This study starts from a minibinder of 89 residues, modelled against an AraC family transcriptional regulator from Chryseobacterium. Structures and binding effects alike are computed here; none has been measured.

Target sequence: MDAHLHIDHKNDPKEHLESVSLVNRFTVILQRDYKTEKKVSHYADQLRVSSRKLTDMTEFVYGKSAKQMIIEKVTFECEKAIKFSSKTLSEIAFDLGFKDEGNFSNFVKKHSGKKPSDMREIAGKI

Starting binder sequence: MKSREEELKEFFVWLLREKPSELFEAFREFNRRRPIPWEKSLDVVAMLAEALAGEKLSDEAVEEAWERLKGSEKLMEMMDEFLEEYKRR

Co-folded model of the target and the binder:
């Protein structure tokens, strides 16, 4: 038995506080910037930590890398705009910070499993 | 004679005030097995930050956190599982 491993880190409030505080700040910045900033480095720079430290903390708190959390936010917002706005798919793509409609469509299909036009047709039937 | 919901609320409030690290670990363990969309967990995680910092939690903040937690099926499952596990200790 490793002698220093008798310390139970599972309930260490200081480690918990550091991780939760950093990740909460990350989510605040992400909700503000997700339309124009999709790279982990942007958020890590704002928080004054390395991208590795940010991802270590998001994995500790949520079980998800910082990149996965960004993708999840952007995907949700894409789905919402497709289903509930009257904007064209091209307008949505540019509003959400994609280079063009093709880039937007590829992203949505990859992360939602459906093309934007298919999602819009299904939403209209309800 | 407490309903299950009342029992879970009392457990949640007690954990936040007395054992926030244990609530946080239960959240992390549940999330690894059955991931919760991170946006659905924002209020619980924000409250945990305050509790872990040793901040005095107002009754109003705790009530609001409970109401938002109660609105999430997965977070309620987490609390139910944790209470049953805690009873076996």
């Amino acid at each position: 038995m490793d002698a220093h491993l008798h310390i139970d880190h599972k309930n260490d409030p200081k480690e918990h506080l550091e991780s939760v505080s950093l990740v909460n700040r990350f989510t605040v910045i992400l909700q503000r910037d997700y339309k124009t900033e999709k790279k982990v480095s942007h958020y890590a720079d704002q928080l004054r930590v390395s991208s590795r430290k940010l991802t270590d903390m998001t994995e500790f708190v949520y079980g998800k890398s910082a990149k996965q959390m960004i993708i999840e936010k952007v995907t949700f917002e894409c789905e919402k705009a497709i289903k509930f706005s009257s904007k064209t798919l091209s307008e949505i793509a540019f509003d959400l910070g994609f280079k063009d409609e093709g880039n937007f469509s590829n992203f949505v299909k990859k992360h939602s499993g459906k093309k934007p036009s298919d999602m819009r047709e299904i939403a209209g039937k309800i | 004679m407490k309903s299950r919901e009342e029992e879970l609320k009392e457990f949640f409030v007690w954990l936040l005030r007395e054992k926030p690290s244990e609530l946080f670990e239960a959240f992390r363990e549940f999330n690894r097995r059955r991931p919760i969309p991170w946006e659905k967990s924002l209020d619980v995680v924000a409250m945990l930050a305050e509790a872990l910092a040793g901040e005095k939690l107002s009754d109003e903040a705790v009530e609001e956190a409970w109401e938002r937690l109660k609105g999430s099926e997965k977070l309620m499952e987490m609390m139910d599982e944790f209470l049953e596990e805690y009873k076996r200790r």

In the model, the binder lays two helices, its second and third, across a mostly helical face of the target. Helix 2 brings Phe24 against the target's His16, Val20, Phe60 and Val61, with Ser21 and Glu25 hydrogen-bonding to His16. Phe27 packs on the target's Tyr62, and the side chain of Arg28 hydrogen-bonds to the backbone of Phe60. At the start of helix 3, Trp38 sits among the target's Thr27, Leu30, Tyr62, Met69, Glu72 and Lys73. Beside it, Glu39 forms a salt bridge with Lys73 but also lies near Glu77, which carries the same charge. Further along, Leu42, Val45, Leu52 and Ala53 add smaller nonpolar contacts.

Each trial is compared with the reference, meaning the best design so far. At first, that is the starting design.

## Trial 1: positions 42 and 61

Is binding impaired by two replacements made together, leucine 42 to alanine and alanine 61 to glutamate?

No, it's predicted to be preserved, and the reference stays as it is. Leu42, in helix 3, packs on the target's Thr27; the shorter Ala42 loses that and only grazes Tyr62. Residue 61, in helix 4, has no steady target contact before or after. Leu42 had a single packing partner, so there was probably little to lose.

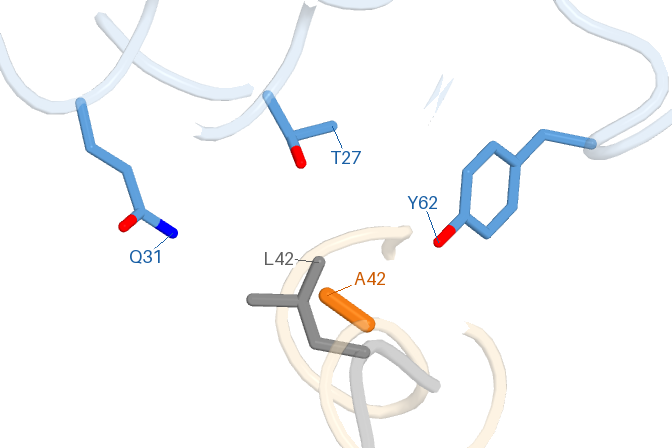
Close-up of leucine 42 to alanine, with the old side chain in gray, the new one in orange and the target's Thr27, Gln31 and Tyr62 in blue. Throughout, dashed lines are the polar contacts of just the one model drawn; a bond that most other predictions lack is treated as absent in the text.

## Trial 2: position 62

Gain, loss or no change from valine 62 to isoleucine?

No change is predicted, so the reference is kept. This helix 4 residue makes no steady contact with the target in either form. Elsewhere, the binder's Phe27 picks up packing on the target's Val61, with no visible benefit. The replacement exchanges one nonpolar side chain for a slightly larger one away from the interface, which plausibly explains the small effect.

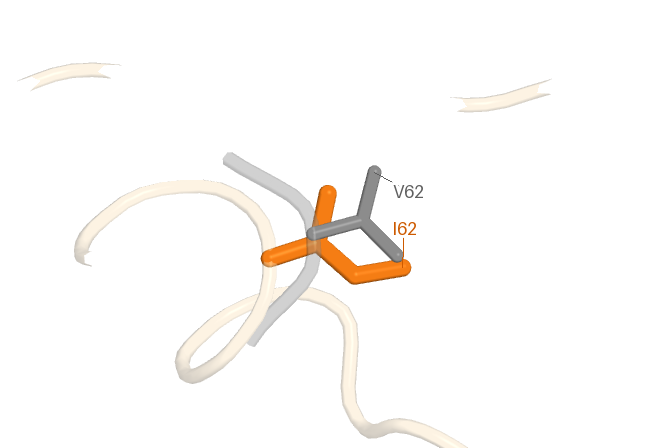
Close-up of valine 62 to isoleucine, with no target residue close enough to be drawn.

## Trial 3: position 30

If you tried phenylalanine 30 to tyrosine in the binder, what outcome for binding would you anticipate?

Essentially no change, according to the prediction; the reference stands. Although residue 30 belongs to helix 2, which carries much of the interface, neither side chain here has a steady target contact. Tyrosine keeps the aromatic ring and adds a hydroxyl, and that extra polar group finds no partner on the target.

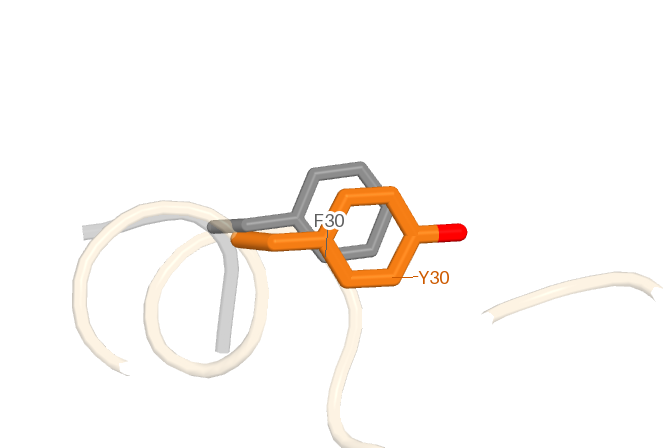
Close-up of phenylalanine 30 to tyrosine, with no target residue close enough to be drawn.

## Trial 4: positions 25 and 41

I hope you don't mind my asking, but does pairing glutamate 25 to proline with serine 41 to histidine reduce how well the binder holds onto the target?

Yes, the predicted hold is greatly reduced, and the pair is dropped. In the reference, Glu25 hydrogen-bonds to and packs on the target's His16, while Ser41 makes only slight contact with Tyr62. The altered binder has no reliable modelled placement, so its new contacts can't be read. Proline often disrupts helices, and residue 25 lies within helix 2, making it a reasonable suspect. Still, the two replacements were never separated.

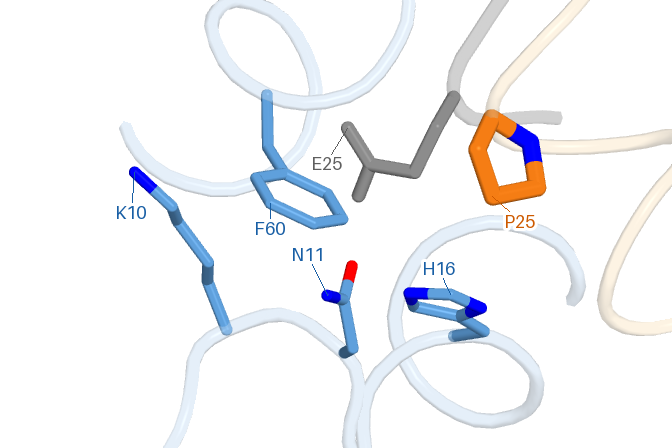
Close-up of glutamate 25 to proline, with the target's Lys10, Asn11, His16 and Phe60.

## Trial 5: position 49

Say we engineered alanine 49 to glycine into the binder. Gain, loss, or no real change in binding?

Gain, by prediction, and glycine 49 is carried forward into a new reference. Residue 49, in helix 3, lies lightly against the target's Leu17, Val20 and Asn24 both before and after. Nearby, Leu52 gains packing on Val20, while Ala53 gives up Leu17 and the backbone of Ile36 loses its hydrogen bond to Lys64. The contacts are therefore mixed. The smaller residue may ease the fit here, but that is only an inference.

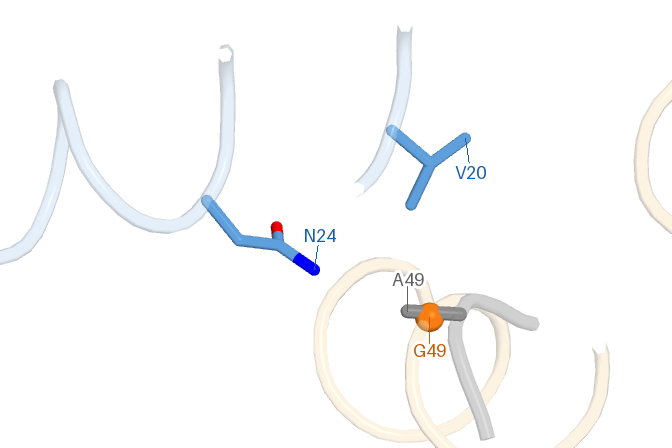
Close-up of alanine 49 to glycine, with the target's Val20 and Asn24.

## Trial 6: positions 39 and 43

Is binding impaired by glutamate 39 to methionine together with aspartate 43 to proline?

Not at all; it's predicted to be enhanced, and both replacements join the reference. Glu39 had packed on the target's Lys73 and formed a salt bridge with it, close to the like-charged Glu77. Met39 gives up the salt bridge, keeps the packing on Lys73 and adds Phe76. Trading a charge for nonpolar contact, away from a repulsive neighbor, may help. Residue 43 has no steady target contact in either form, but its share of the gain can't be ruled out.

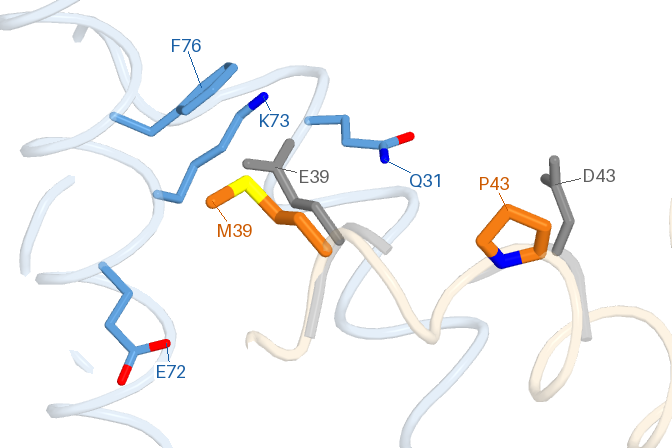
Close-up of glutamate 39 to methionine and aspartate 43 to proline, with the target's Gln31, Glu72, Lys73 and Phe76.

## Trial 7: positions 24 and 89

Gain, loss or no change from phenylalanine 24 to serine plus arginine 89 to glutamine?

Loss, the prediction says, so the reference is unchanged. Phe24 packs on the target's His16, Val20, Phe60 and Val61. Ser24 keeps only His16, now with a hydrogen bond, while Ser21 and Glu25 lose theirs to that same histidine. Arg28 gains packing on Val61, and Gln89, at the chain's end, lightly touches Leu5. Losing a large aromatic side chain from a largely nonpolar patch is the likelier cause, though this pair alone doesn't prove it.

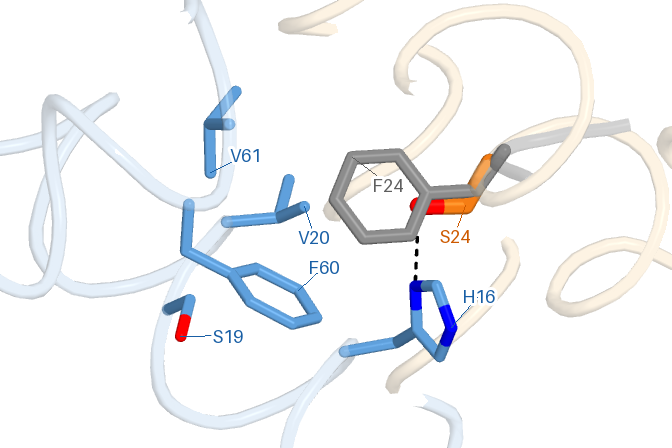
Close-up of phenylalanine 24 to serine, with the target's His16, Ser19, Val20, Phe60 and Val61.

## Trial 8: position 45

If you tried valine 45 to isoleucine in the binder, what outcome for binding would you anticipate?

Essentially no change is expected, and the reference keeps its valine. In helix 3, residue 45 packs on the target's Tyr62 and its backbone hydrogen-bonds to Asn24; isoleucine does both as well. Ser41 gains packing on Tyr62. The two side chains are both nonpolar and similar in shape, which fits the near-identical result.

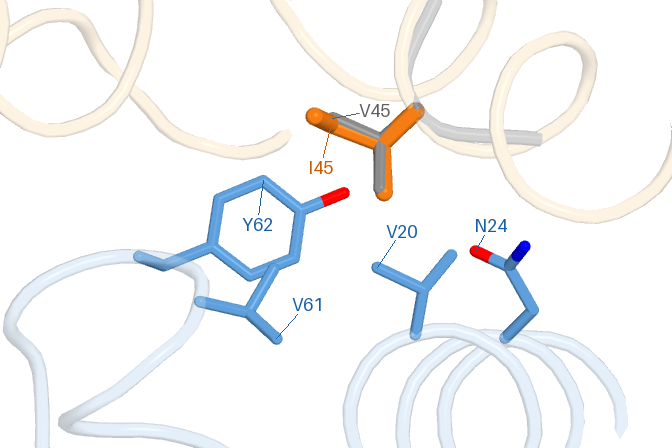
Close-up of valine 45 to isoleucine, with the target's Val20, Asn24, Val61 and Tyr62.

## Trial 9: positions 31 and 41

I hope you don't mind my asking, but does asparagine 31 to glutamate, combined with serine 41 to valine, reduce how well the binder holds onto the target?

Yes, the hold is predicted to weaken severely, and neither replacement is kept. Asn31, in helix 2, uses its side chain to hydrogen-bond to the backbone of the target's Tyr62, a residue Ser41 touches only faintly. With both changed, the model can't place the binder dependably. That leaves no new contacts to compare, and nothing here shows which replacement does the damage.

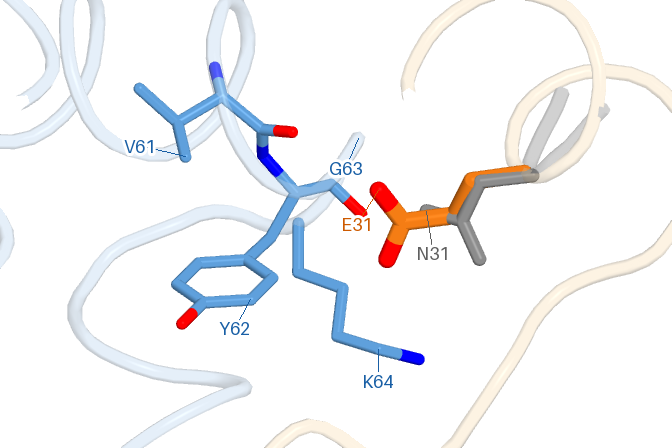
Close-up of asparagine 31 to glutamate, laid onto the earlier design's pose, with the target's Val61, Tyr62, Gly63 and Lys64.

## Trial 10: positions 39 and 49

Say we engineered methionine 39 to glutamate and glycine 49 to tyrosine into the binder. Gain, loss, or no real change in binding?

Loss, and a large one by prediction; the reference keeps Met39 and Gly49. Glu39 regains its salt bridge with the target's Lys73, again near Glu77, but loses the packing on Lys73 and Phe76. Tyr49 packs on Leu17, Val20 and Ser21, where glycine made only light contact. More contact, then, doesn't bring a better prediction. Tyrosine's bulk may strain a close fit, but the two effects aren't separated.

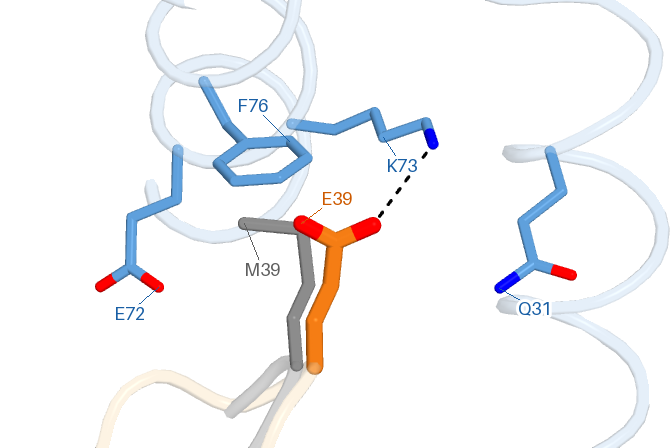
Close-up of methionine 39 to glutamate, with the target's Gln31, Glu72, Lys73 and Phe76.

## Trial 11: positions 36 and 48

Is binding impaired by isoleucine 36 to leucine together with leucine 48 to aspartate?

Yes, badly impaired, according to the prediction, and the reference is retained. Ile36 sits in the loop before helix 3, just within reach of the target's Lys64; Leu48, in helix 3, lightly meets Val20. The variant yields no trustworthy placement. Leucine for isoleucine is a mild swap, whereas aspartate puts a charge where a nonpolar side chain had been, so Asp48 is the stronger suspect, without proof.

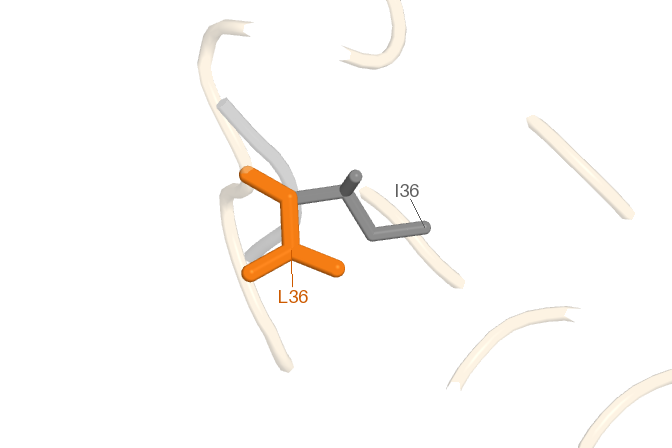
Close-up of isoleucine 36 to leucine, laid onto the earlier design's pose, with no target residue close enough to be drawn.

## Trial 12: positions 21 and 49

Gain, loss or no change from serine 21 to glycine with glycine 49 to glutamate?

Loss, predicted to be large, so both replacements are set aside. Ser21, in helix 2, hydrogen-bonds to the target's His16, and glycine has no side chain to do so. At 49, glutamate brings size and charge to a spot lightly touching Leu17, Val20 and Asn24. Either could hurt, but the modelled complex is too uncertain to show what replaces the old contacts or to apportion the blame.

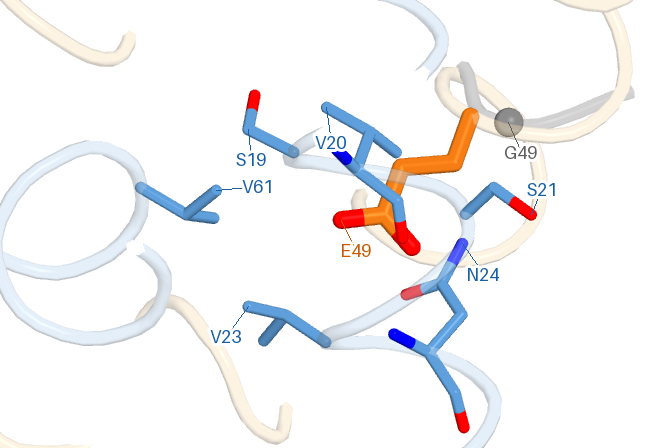
Close-up of glycine 49 to glutamate, laid onto the earlier design's pose, with the target's Ser19, Val20, Ser21, Val23, Asn24 and Val61.

## Trial 13: position 38

If you tried tryptophan 38 to serine in the binder, what outcome for binding would you anticipate?

A decline is predicted, and tryptophan stays in the reference. Trp38 packs on the target's Thr27, Leu30, Tyr62, Lys64, Met69, Glu72 and Lys73, and its side chain hydrogen-bonds to the backbone of Met69. Ser38 packs only on Tyr62, though it hydrogen-bonds to Glu72 through both backbone and side chain. Those polar links apparently don't make up for the lost aromatic surface. This replacement was made alone, so the decline belongs to it.

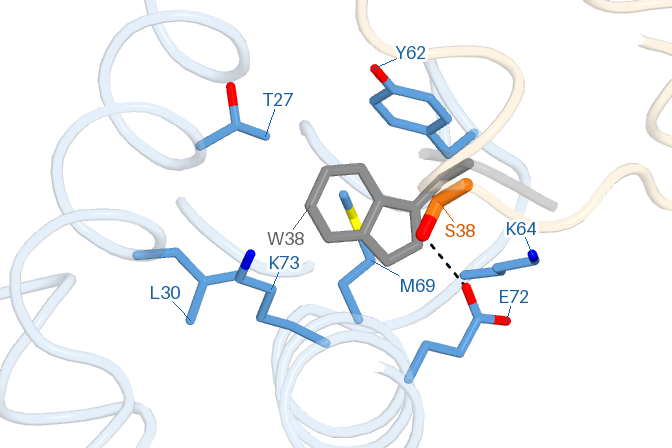
Close-up of tryptophan 38 to serine, with the target's Thr27, Leu30, Tyr62, Lys64, Met69, Glu72 and Lys73.

## Trial 14: positions 42 and 89

I hope you don't mind my asking, but does leucine 42 to isoleucine, alongside arginine 89 to glutamine, reduce how well the binder holds onto the target?

No, the hold is predicted to be unaffected, and the reference remains. Leu42 packs on the target's Thr27; Ile42 rests lightly on Thr27 and Tyr62. Trp38 exchanges its hydrogen bond to the backbone of Met69 for one to Glu72. Residue 89 has no steady target contact either way. Position 42 again seems forgiving, and glutamine 89 looks an unlikely cause of the loss in trial 7.

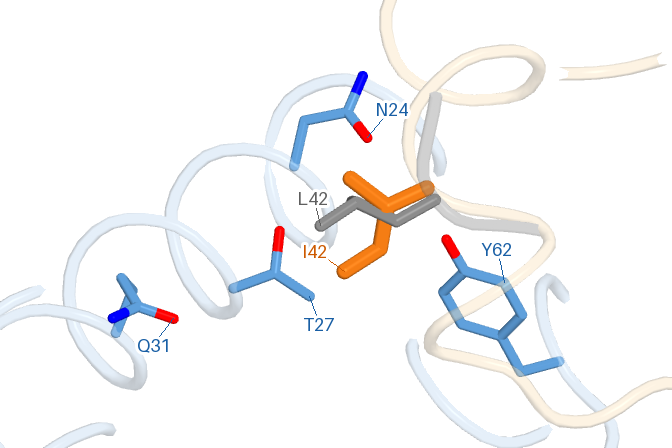
Close-up of leucine 42 to isoleucine, with the target's Asn24, Thr27, Gln31 and Tyr62.

## Trial 15: position 31

Say we engineered asparagine 31 to isoleucine into the binder. Gain, loss, or no real change in binding?

No real change, by prediction, and asparagine stays in the reference. Its side chain's hydrogen bond to the backbone of the target's Tyr62 disappears, while Ile31 packs on Tyr62 instead. Nonpolar contact seems able to stand in for the hydrogen bond. So losing that bond can't, on its own, account for the steep drop in trial 9.

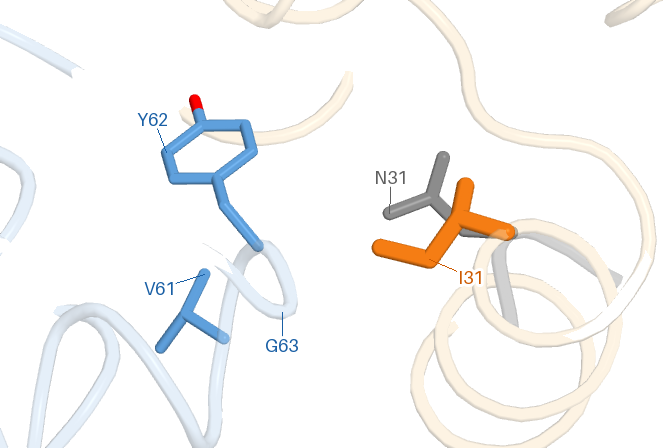
Close-up of asparagine 31 to isoleucine, with the target's Val61, Tyr62 and Gly63.

## Trial 16: position 21

Is binding impaired by serine 21 to aspartate?

No, it's predicted to be preserved, with no change to the reference. Ser21 hydrogen-bonds to the target's His16; Asp21 does the same and packs on it too. Both side chains are polar and can hydrogen-bond, which may be why the exchange is tolerated. The extra packing brings no predicted advantage.

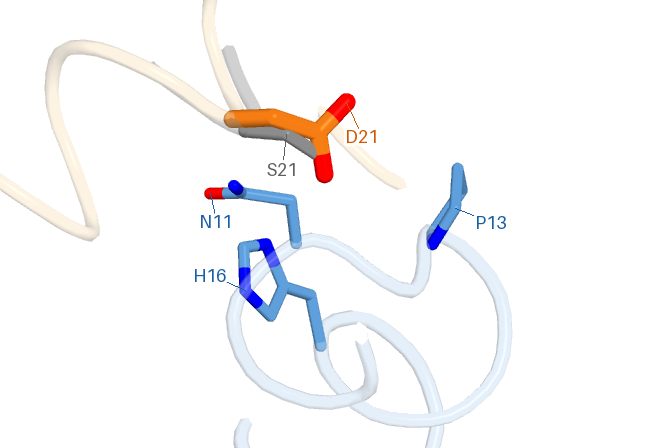
Close-up of serine 21 to aspartate, with the target's Asn11, Pro13 and His16.

## The design that remains

The best design is the reference formed in trial 6. It carries glycine 49, methionine 39 and proline 43, and is predicted to bind better than the starting design.

Final binder sequence: MKSREEELKEFFVWLLREKPSELFEAFREFNRRRPIPWMKSLPVVAMLGEALAGEKLSDEAVEEAWERLKGSEKLMEMMDEFLEEYKRR

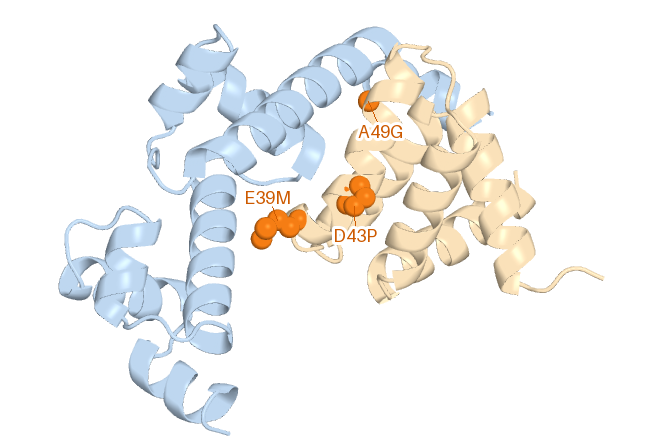
The whole final complex, with the target in pale blue, the binder in pale orange and the side chains that differ from the start as orange spheres.

## What this target wants from a binder

The predictions favor large aromatic side chains at two anchors. Trp38 fills the area around Thr27, Leu30, Tyr62, Met69 and Lys73, and serine there is predicted to cost binding. Phe24 covers His16, Val20, Phe60 and Val61; its replacement by serine was tested only beside a change at 89, which looks harmless in another pairing.

Between and around these anchors, needs differ. Position 21 suits a small polar side chain that reaches His16, with serine and aspartate predicted to be equivalent. Position 31 accepts either asparagine or isoleucine against Tyr62. Position 45 wants a branched nonpolar residue, and position 42 tolerates leucine, isoleucine or alanine. Methionine at 39, facing Lys73 and Phe76, belongs to a predicted gain shared with proline 43.

At 49, glycine is favored over alanine. Tyrosine and glutamate there both accompanied large predicted losses, so bulk is best avoided, though each came with a second replacement. The same caution covers proline at 25, glutamate at 31 and aspartate at 48. Finally, added contacts are no guarantee: several trials gained them without any predicted improvement.